Engineer: The target is an antibiotic biosynthesis monooxygenase from Desulfobacteraceae.

Target sequence: MKISAVTVRVKKTFVNDFIEASKIHQADTVKEEGNLRFDFLQSLDDPTLFLFYEAYKSQADIEIHRKADSYRSWREAVDPWMSVPRVGVGYRAVAPDEGESFGYP

Starting nanobody, numbered sequentially along the chain: EVQLQESGGGLVQAGGSLRLSCAASGSISSFFQTGWYRQAPGKQREVVAVILSSGTTDYVDSVKGRFTISRDNAKNTVYLQMNSLKPEDTAVYYCNVLALSPRIFVEWGKGTLVTVSS

This is the structural model for those sequences.
Amino acid sequence: MKISAVTVRVKKTFVNDFIEASKIHQADTVKEEGNLRFDFLQSLDDPTLFLFYEAYKSQADIEIHRKADSYRSWREAVDPWMSVPRVGVGYRAVAPDEGESFGYP
Amino acid sequence: EVQLQESGGGLVQAGGSLRLSCAASGSISSFFQTGWYRQAPGKQREVVAVILSSGTTDYVDSVKGRFTISRDNAKNTVYLQMNSLKPEDTAVYYCNVLALSPRIFVEWGKGTLVTVSS
Repeated sequence: MKISAVTVRVKKTFVNDFIEASKIHQADTVKEEGNLRFDFLQSLDDPTLFLFYEAYKSQADIEIHRKADSYRSWREAVDPWMSVPRVGVGYRAVAPDEGESFGYP
Repeated sequence: EVQLQESGGGLVQAGGSLRLSCAASGSISSFFQTGWYRQAPGKQREVVAVILSSGTTDYVDSVKGRFTISRDNAKNTVYLQMNSLKPEDTAVYYCNVLALSPRIFVEWGKGTLVTVSS
């Protein structure tokens, strides 16, 4: 199981555009067989700051996601709206543990 | 499928003006957004201006007050009026369309070169 948090900072004038495109991207991503979770969050204190909380069954499933046309189209649309390069950090489950119910109910 | 073709680029002196046009092979009014982007040598492509299906426009700070995006839906054409041009505006300018439904989709033009001499 592969868990990551991806931080995105967006140019102020494109915050609403980013939200609209990324809601669709989130809905598409959670349909992928290898995806366990793909949460799209906005900071309460900084409306330009976003977090994707992601979990996949395996590294191979992440590579399938990154090769998908939907992912490439989303990246192409949103990359110019980012104010800095996005930052991804990997995690392991400590609690809850990575048991059968880690994904959505 | 929509094809996009930019025109109106060229060489202009600082302080000058150019009007870029982007002709679409089909309807542009139904897209979530149409816009102008630019790429200077050795730099990443950046957003310049967008116009949403609602007609709302947004600009990057560096062009506010100098550039105007507009759209003629009857001609399926998007325009970028560029006034008070500066050498730092030198780039290849691209138009695009962005659809969100039924799926996220971006279509780009081939680009038109704008060179602003000092």

Analyst: All structures and binding changes here are computed predictions, not laboratory measurements.

Engineer: The starting nanobody is our first template. Is a variant with Q to F at position 33 and V to I at position 106 a gain or a loss for binding?

Analyst: A large predicted loss. In the template, Q33 in CDR1 hydrogen-bonds to target D17, and V106 in CDR3 rests against target E76 and A77. The variant has no reliable pose. Phenylalanine cannot make that hydrogen bond and isoleucine adds bulk, but neither can be blamed individually.

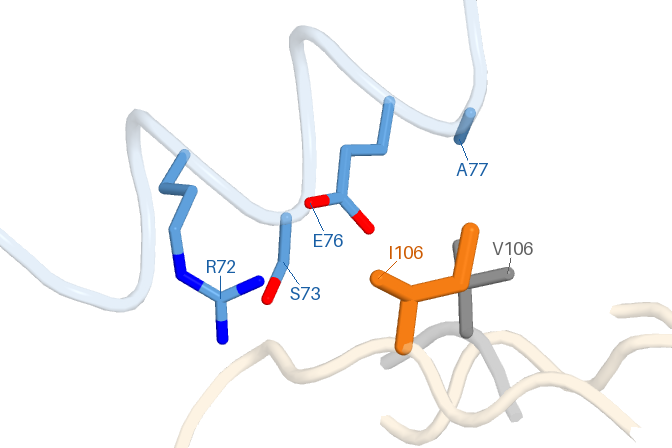
V to I at position 106 beside target R72, S73, E76 and A77, with the old side chain gray, the new one orange and target residues blue. Dashes in these pictures mark polar contacts in a single prediction; the text goes by what most predictions agree on, which may be fewer bonds.

Engineer: Predict the consequence of F to Y at position 105.

Analyst: Probably stronger engagement, so this becomes the template. F105 in CDR3 only grazes target S73, and tyrosine has no lasting contact, so the benefit seems indirect. In the binder's framework, Y37 gains a hydrogen bond to target W81, and V47 trades packing on target P80 for a backbone-to-backbone hydrogen bond with it.

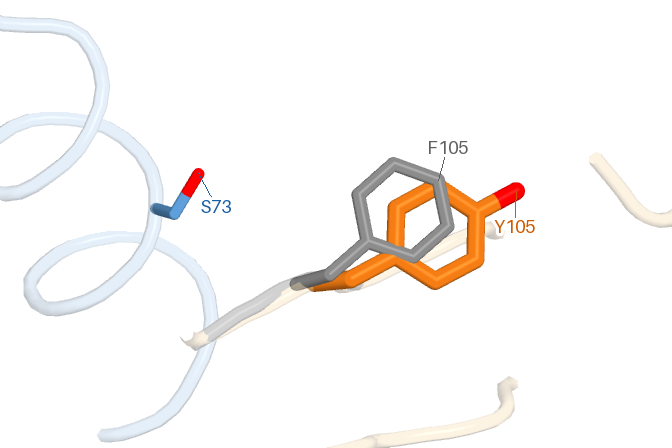
F to Y at position 105, with target S73.

Engineer: What do S to N at position 53 and S to G at position 101 do to binding?

Analyst: They are predicted to impair it, so the template stays. Position 53 in CDR2 makes no lasting contact either way, while G101 in CDR3 just brushes target I24. The binder shifts, its Q33 switching from target D17 to W81 and its Y37 leaving target P80. Glycine may loosen the loop, but the two effects cannot be separated.

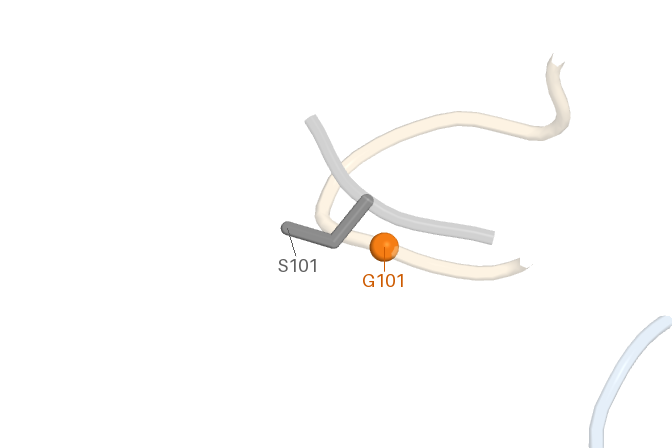
S to G at position 101, with no target residue close enough to draw.

Engineer: Should the variant with T to I at position 56 and R to S at position 103 bind worse than the template?

Analyst: Yes, it is expected to bind far worse. Neither original residue holds the target steadily, and the new I56 in CDR2 and S103 in CDR3 only skim target T13 and I24, respectively. Meanwhile, the hydrogen bonds from binder Q33, Y37 and V47 to target D17, W81 and P80 disappear.

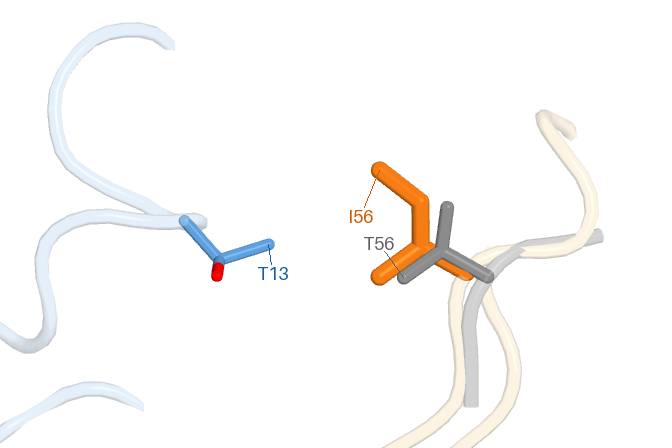
T to I at position 56 near target T13, with the old binder laid onto the new pose.

Engineer: Is binding gained or reduced with F to N at position 32 and Y to L at position 59?

Analyst: Sharply reduced, by prediction. F32 in CDR1 packs against target E20, which the smaller, polar asparagine hardly reaches. In CDR2, the backbone hydrogen bond from position 59 to target T13 goes, as do the bonds from binder Q33 and Y37. Either substitution could be responsible.

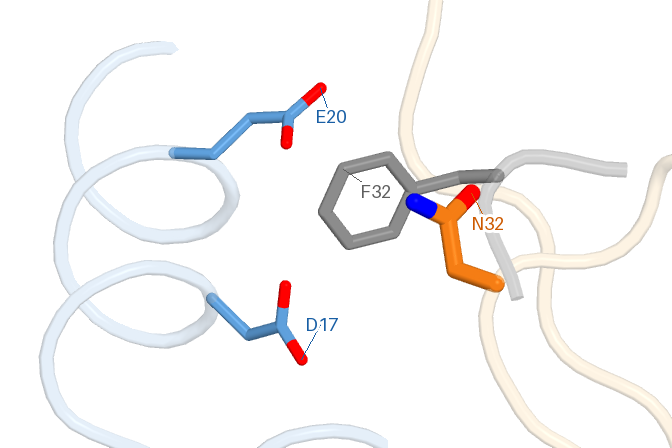
F to N at position 32, with target D17 and E20.

Engineer: Does T to I at position 56, by itself, make a weaker binder?

Analyst: Yes, weaker in the prediction, though less so than when paired with serine at 103. Neither threonine nor isoleucine keeps a contact with the target here, so the contacts do not explain the loss.

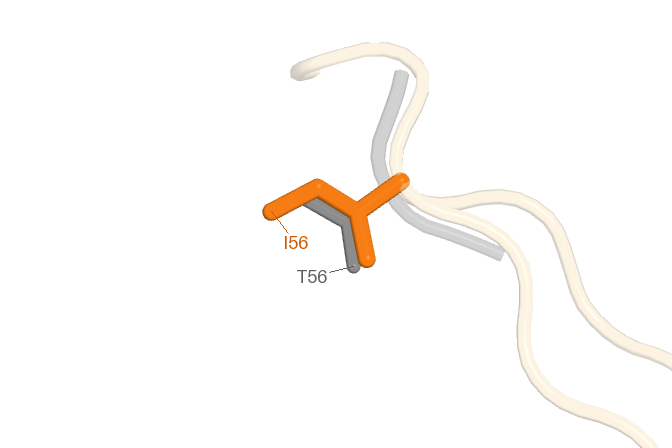
T to I at position 56, with no target residue within drawing range.

Engineer: Is F to L at position 32 a gain or a loss?

Analyst: Seemingly a loss. Leucine packs on target D17 and W81 instead of E20, and the binder repositions. Its Q33 hydrogen-bonds to W81 instead of D17, while its V47 and L52 settle against target P80 and F14. But binder Y37 loses both P80 and W81, and the new contacts apparently do not compensate.

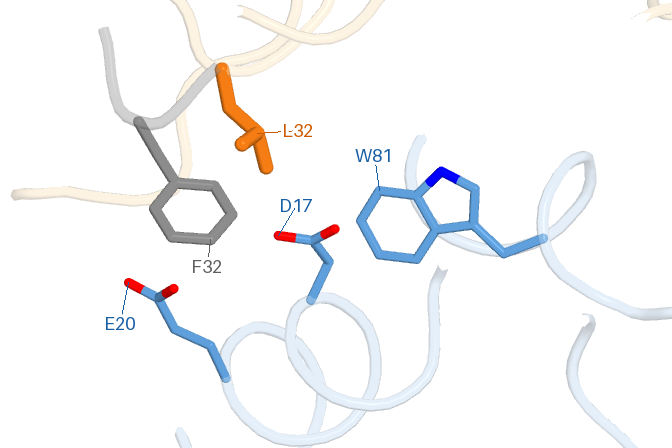
F to L at position 32, with target D17, E20 and W81.

Engineer: Predict the consequence of F to L at position 32 together with L to V at position 98.

Analyst: Probably stronger engagement, and both substitutions enter the template. The pose shifts much as with L32 alone. In CDR3, L98 touches target A77 and W81, whereas the shorter valine touches only A77. Since L32 alone is unfavorable, valine makes the difference in this pairing, perhaps by leaving room around W81 for binder L32 and Q33. Its effect without L32 is unknown.

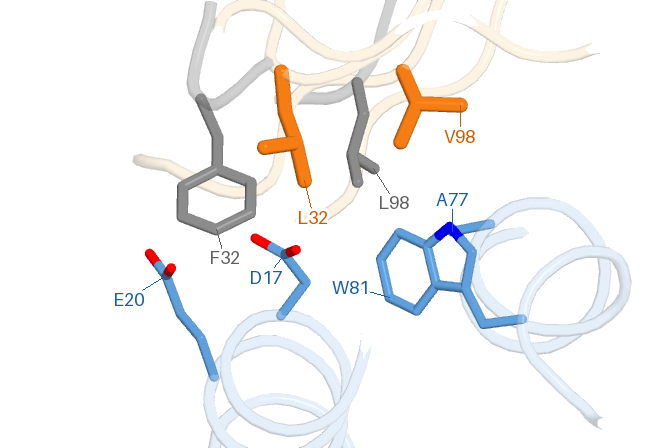
F to L at position 32 and L to V at position 98, with target D17, E20, A77 and W81.

Engineer: What does L to I at position 32 do to binding?

Analyst: It leaves predicted binding about the same, and the template keeps leucine. Isoleucine, branched nearer the backbone, gives up the packing on target D17 and W81 and only brushes D17 and E20. Those leucine contacts therefore appear dispensable.

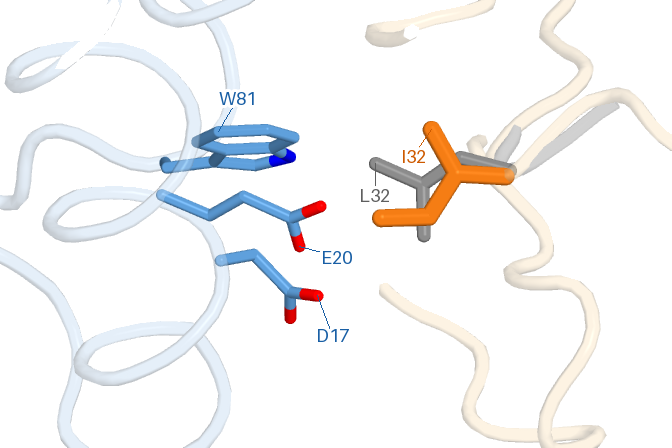
L to I at position 32, with target D17, E20 and W81.

Engineer: Should the variant with L to E at position 100 bind worse than the template?

Analyst: Yes, it is predicted to be much worse. L100 in CDR3 lies against E20 and A21 on a target helix, and with glutamate no dependable pose emerges. A likely reason is that it replaces a hydrophobic contact with a negative charge right beside the acidic E20.

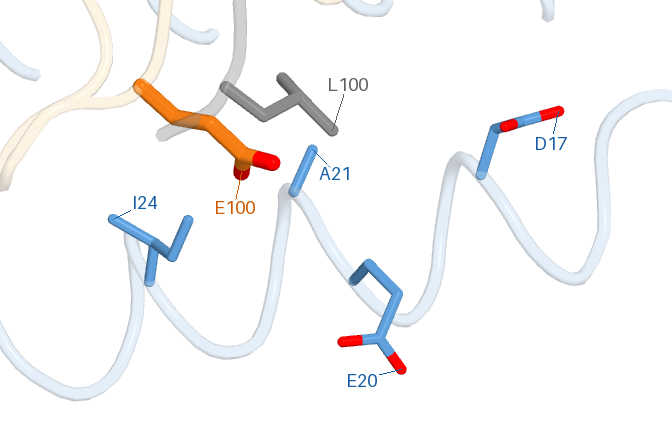
L to E at position 100, with target D17, E20, A21 and I24.

Engineer: Is binding gained or reduced with V to T at position 98?

Analyst: Neither; it is predicted to be essentially unchanged, so valine stays. Threonine has nearly the same shape and still packs on target A77, although binder L32 loses target D17. A hydroxyl seems acceptable on a side chain this compact.

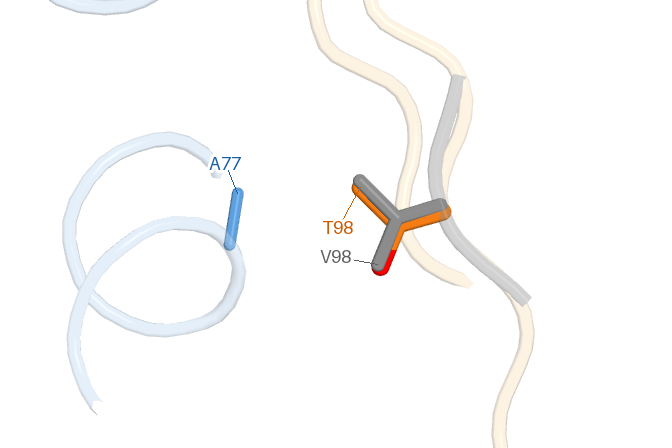
V to T at position 98, with target A77.

Engineer: Does L to H at position 100 make a weaker binder?

Analyst: Yes, far weaker by prediction, with no trustworthy pose. Histidine is not acidic, so repulsion from target E20 cannot explain every loss at this position. Its flat, polar ring is probably a poor substitute for leucine against target A21 and the aliphatic stem of E20.

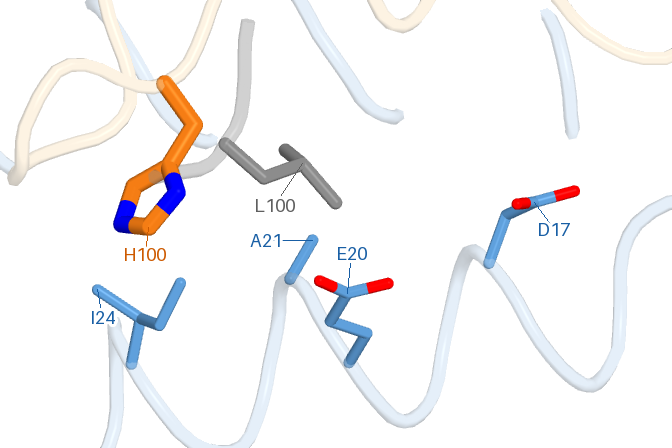
L to H at position 100 near target D17, E20, A21 and I24, with the variant laid onto the earlier design's pose.

Engineer: Is V to G at position 106 a gain or a loss?

Analyst: Seemingly a heavy loss. Valine covers S73, E76 and A77 on a target helix, while glycine offers only a backbone hydrogen bond to S73. New contacts appear elsewhere, including binder Q33 bonding to the backbone of target A77, but they apparently cannot replace that packing. Glycine may also make CDR3 too flexible.

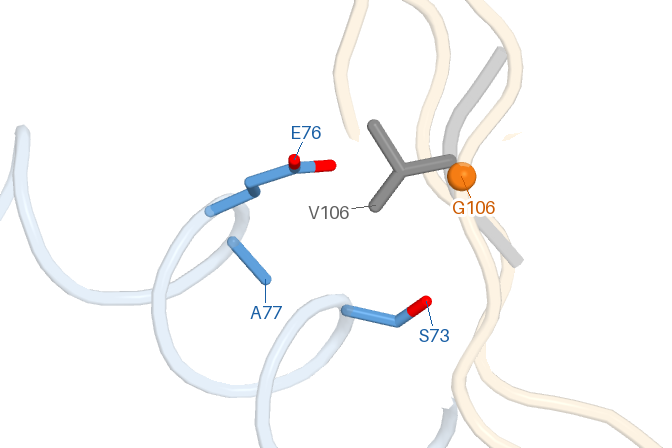
V to G at position 106, with target S73, E76 and A77.

Engineer: Predict the consequence of V to K at position 98.

Analyst: Probably far weaker engagement. Valine sits against the small target A77, and with lysine the binder has no convincing placement. Threonine is tolerated here, so the trouble is more likely lysine's length, or the cost of burying its charge, than polarity as such.

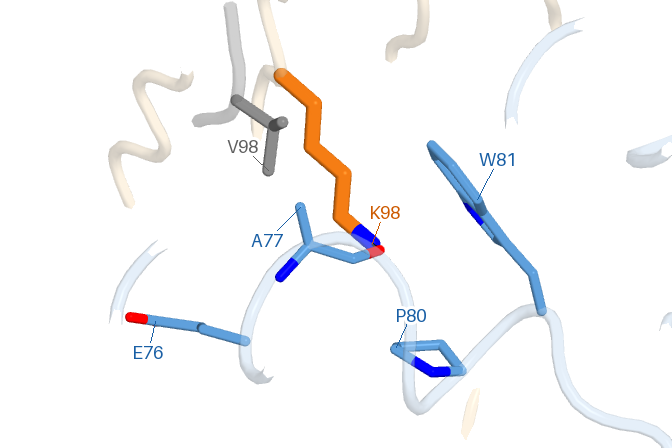
V to K at position 98, with target E76, A77, P80 and W81.

Engineer: What does L to M at position 100 do to binding?

Analyst: It is expected to impair binding, though less than glutamate or histidine. Methionine still packs on target E20 and A21, and binder R103 gains a salt bridge to target D28. However, binder L32 loses target D17 and binder V106 loses target A77. Hydrophobicity seems to preserve the site, while leucine's branched shape fits it better.

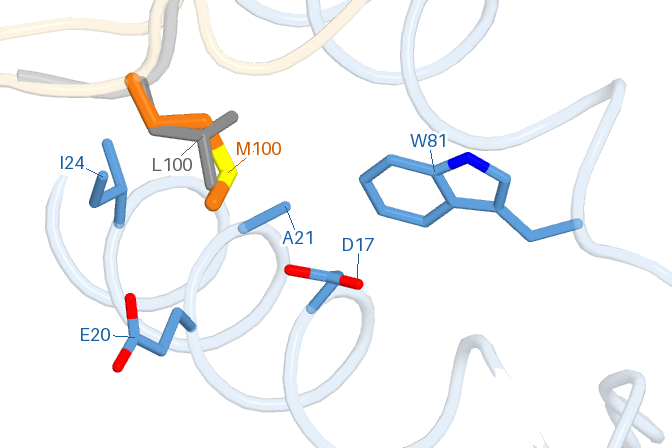
L to M at position 100, with target D17, E20, A21, I24 and W81.

Engineer: Should the variant with L to M at position 52 bind worse than the template?

Analyst: No, it is predicted to bind better, and it becomes the template. L52 in CDR2 packs on F14 in a target loop. Methionine keeps that contact and also reaches target W81. Its longer, flexible, sulfur-containing chain suits aromatic rings, and spanning the two plausibly explains the gain.

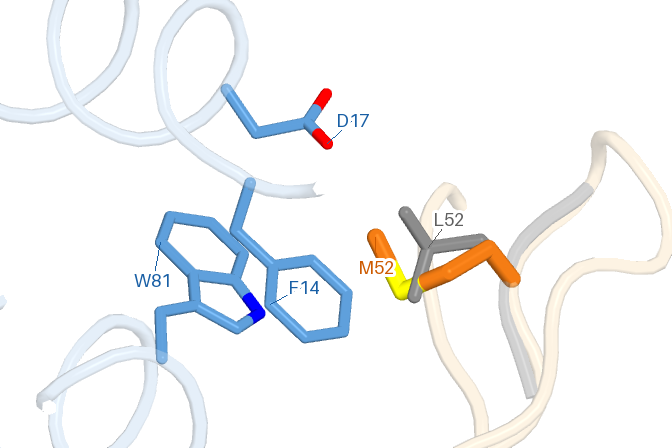
L to M at position 52, with target F14, D17 and W81.

Engineer: Is binding gained or reduced with R to S at position 103 alone?

Analyst: Neither; the prediction stays about level, and arginine is kept. Neither side chain holds on to the target. This template tolerates serine, though that does not establish its role in the earlier pairing with I56, which has a different background.

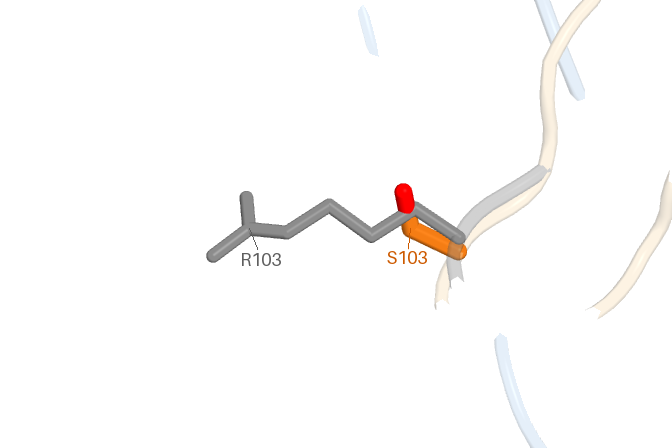
R to S at position 103, with no target residue near enough to show.

Engineer: Does T to A at position 34 make a weaker binder?

Analyst: No, predicted binding is about the same, and threonine stays. This CDR1 position has no lasting target contact with either residue. Binder L32 slips off target D17, again at no evident cost.

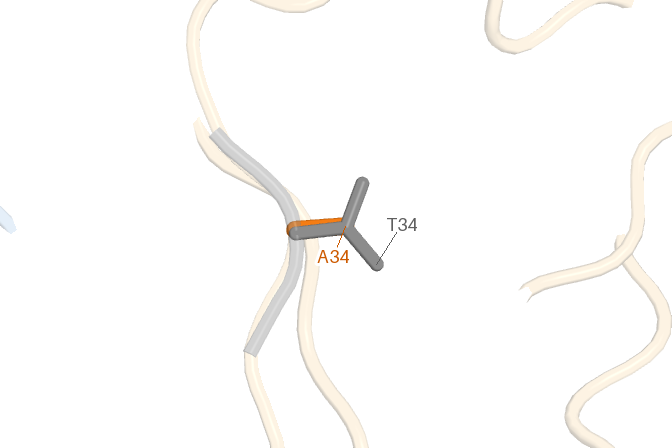
T to A at position 34, with no target residue close enough to draw.

Engineer: On the present template, is T to I at position 56 a gain or a loss?

Analyst: Seemingly neither, so it is not carried forward. Position 56 still makes no stable contact, though binder Y37 regains packing on target P80. The same substitution is unfavorable in the earlier template, so its effect appears to depend on the surrounding design.

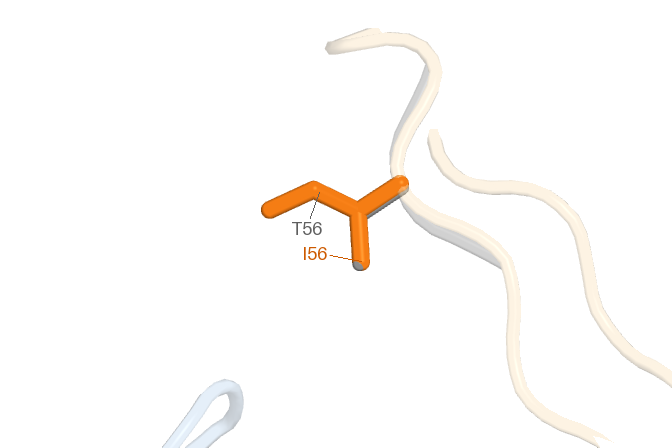
T to I at position 56, with no target residue within drawing range.

Engineer: Which design comes out best overall?

Analyst: The one carrying F to L at position 32, L to M at position 52, L to V at position 98 and F to Y at position 105. It has a confidently modelled interface and is predicted to bind far better than the starting nanobody.

Final sequence: EVQLQESGGGLVQAGGSLRLSCAASGSISSFLQTGWYRQAPGKQREVVAVIMSSGTTDYVDSVKGRFTISRDNAKNTVYLQMNSLKPEDTAVYYCNVVALSPRIYVEWGKGTLVTVSS

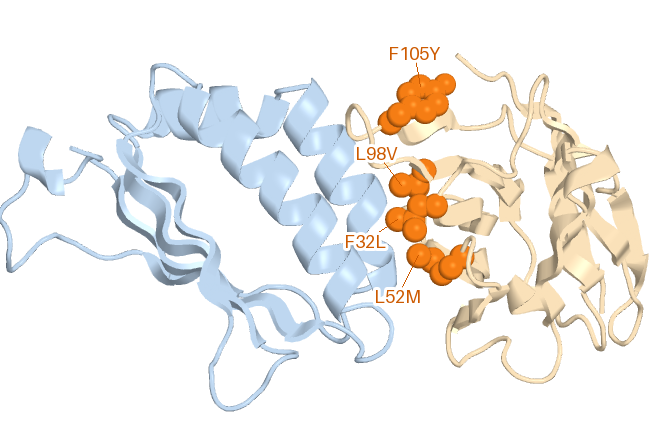
The whole final complex, with the target pale blue, the binder pale orange and side chains that differ from the start as orange spheres.

Engineer: What does this target want from a binder?

Analyst: The predictions favor closely fitted, mostly nonpolar side chains against its helices. In CDR3, that means leucine at 100 on target E20 and A21, compact valine or threonine at 98 on A77, and valine at 106 across S73, E76 and A77. Binder I104 covers target A21, I24, S73 and W74, though no variant probes it. Tyrosine is preferred at 105, apparently indirectly.

Around target F14 and W81, the predictions favor methionine at 52, with leucine or isoleucine at 32 when 98 is valine. Binder V47 and V50 rest on target P80. The modelled polar links are binder Q33 to target W81, binder W108 to target E76, and a salt bridge from binder D58 to target K11, although their individual worth is untested.

The predictions argue against glutamate, histidine and, less strongly, methionine at 100, lysine at 98, and glycine at 106. Positions 34, 56 and 103 offer no gain with the residues tried, and even a position without target contacts needs rechecking when the template changes.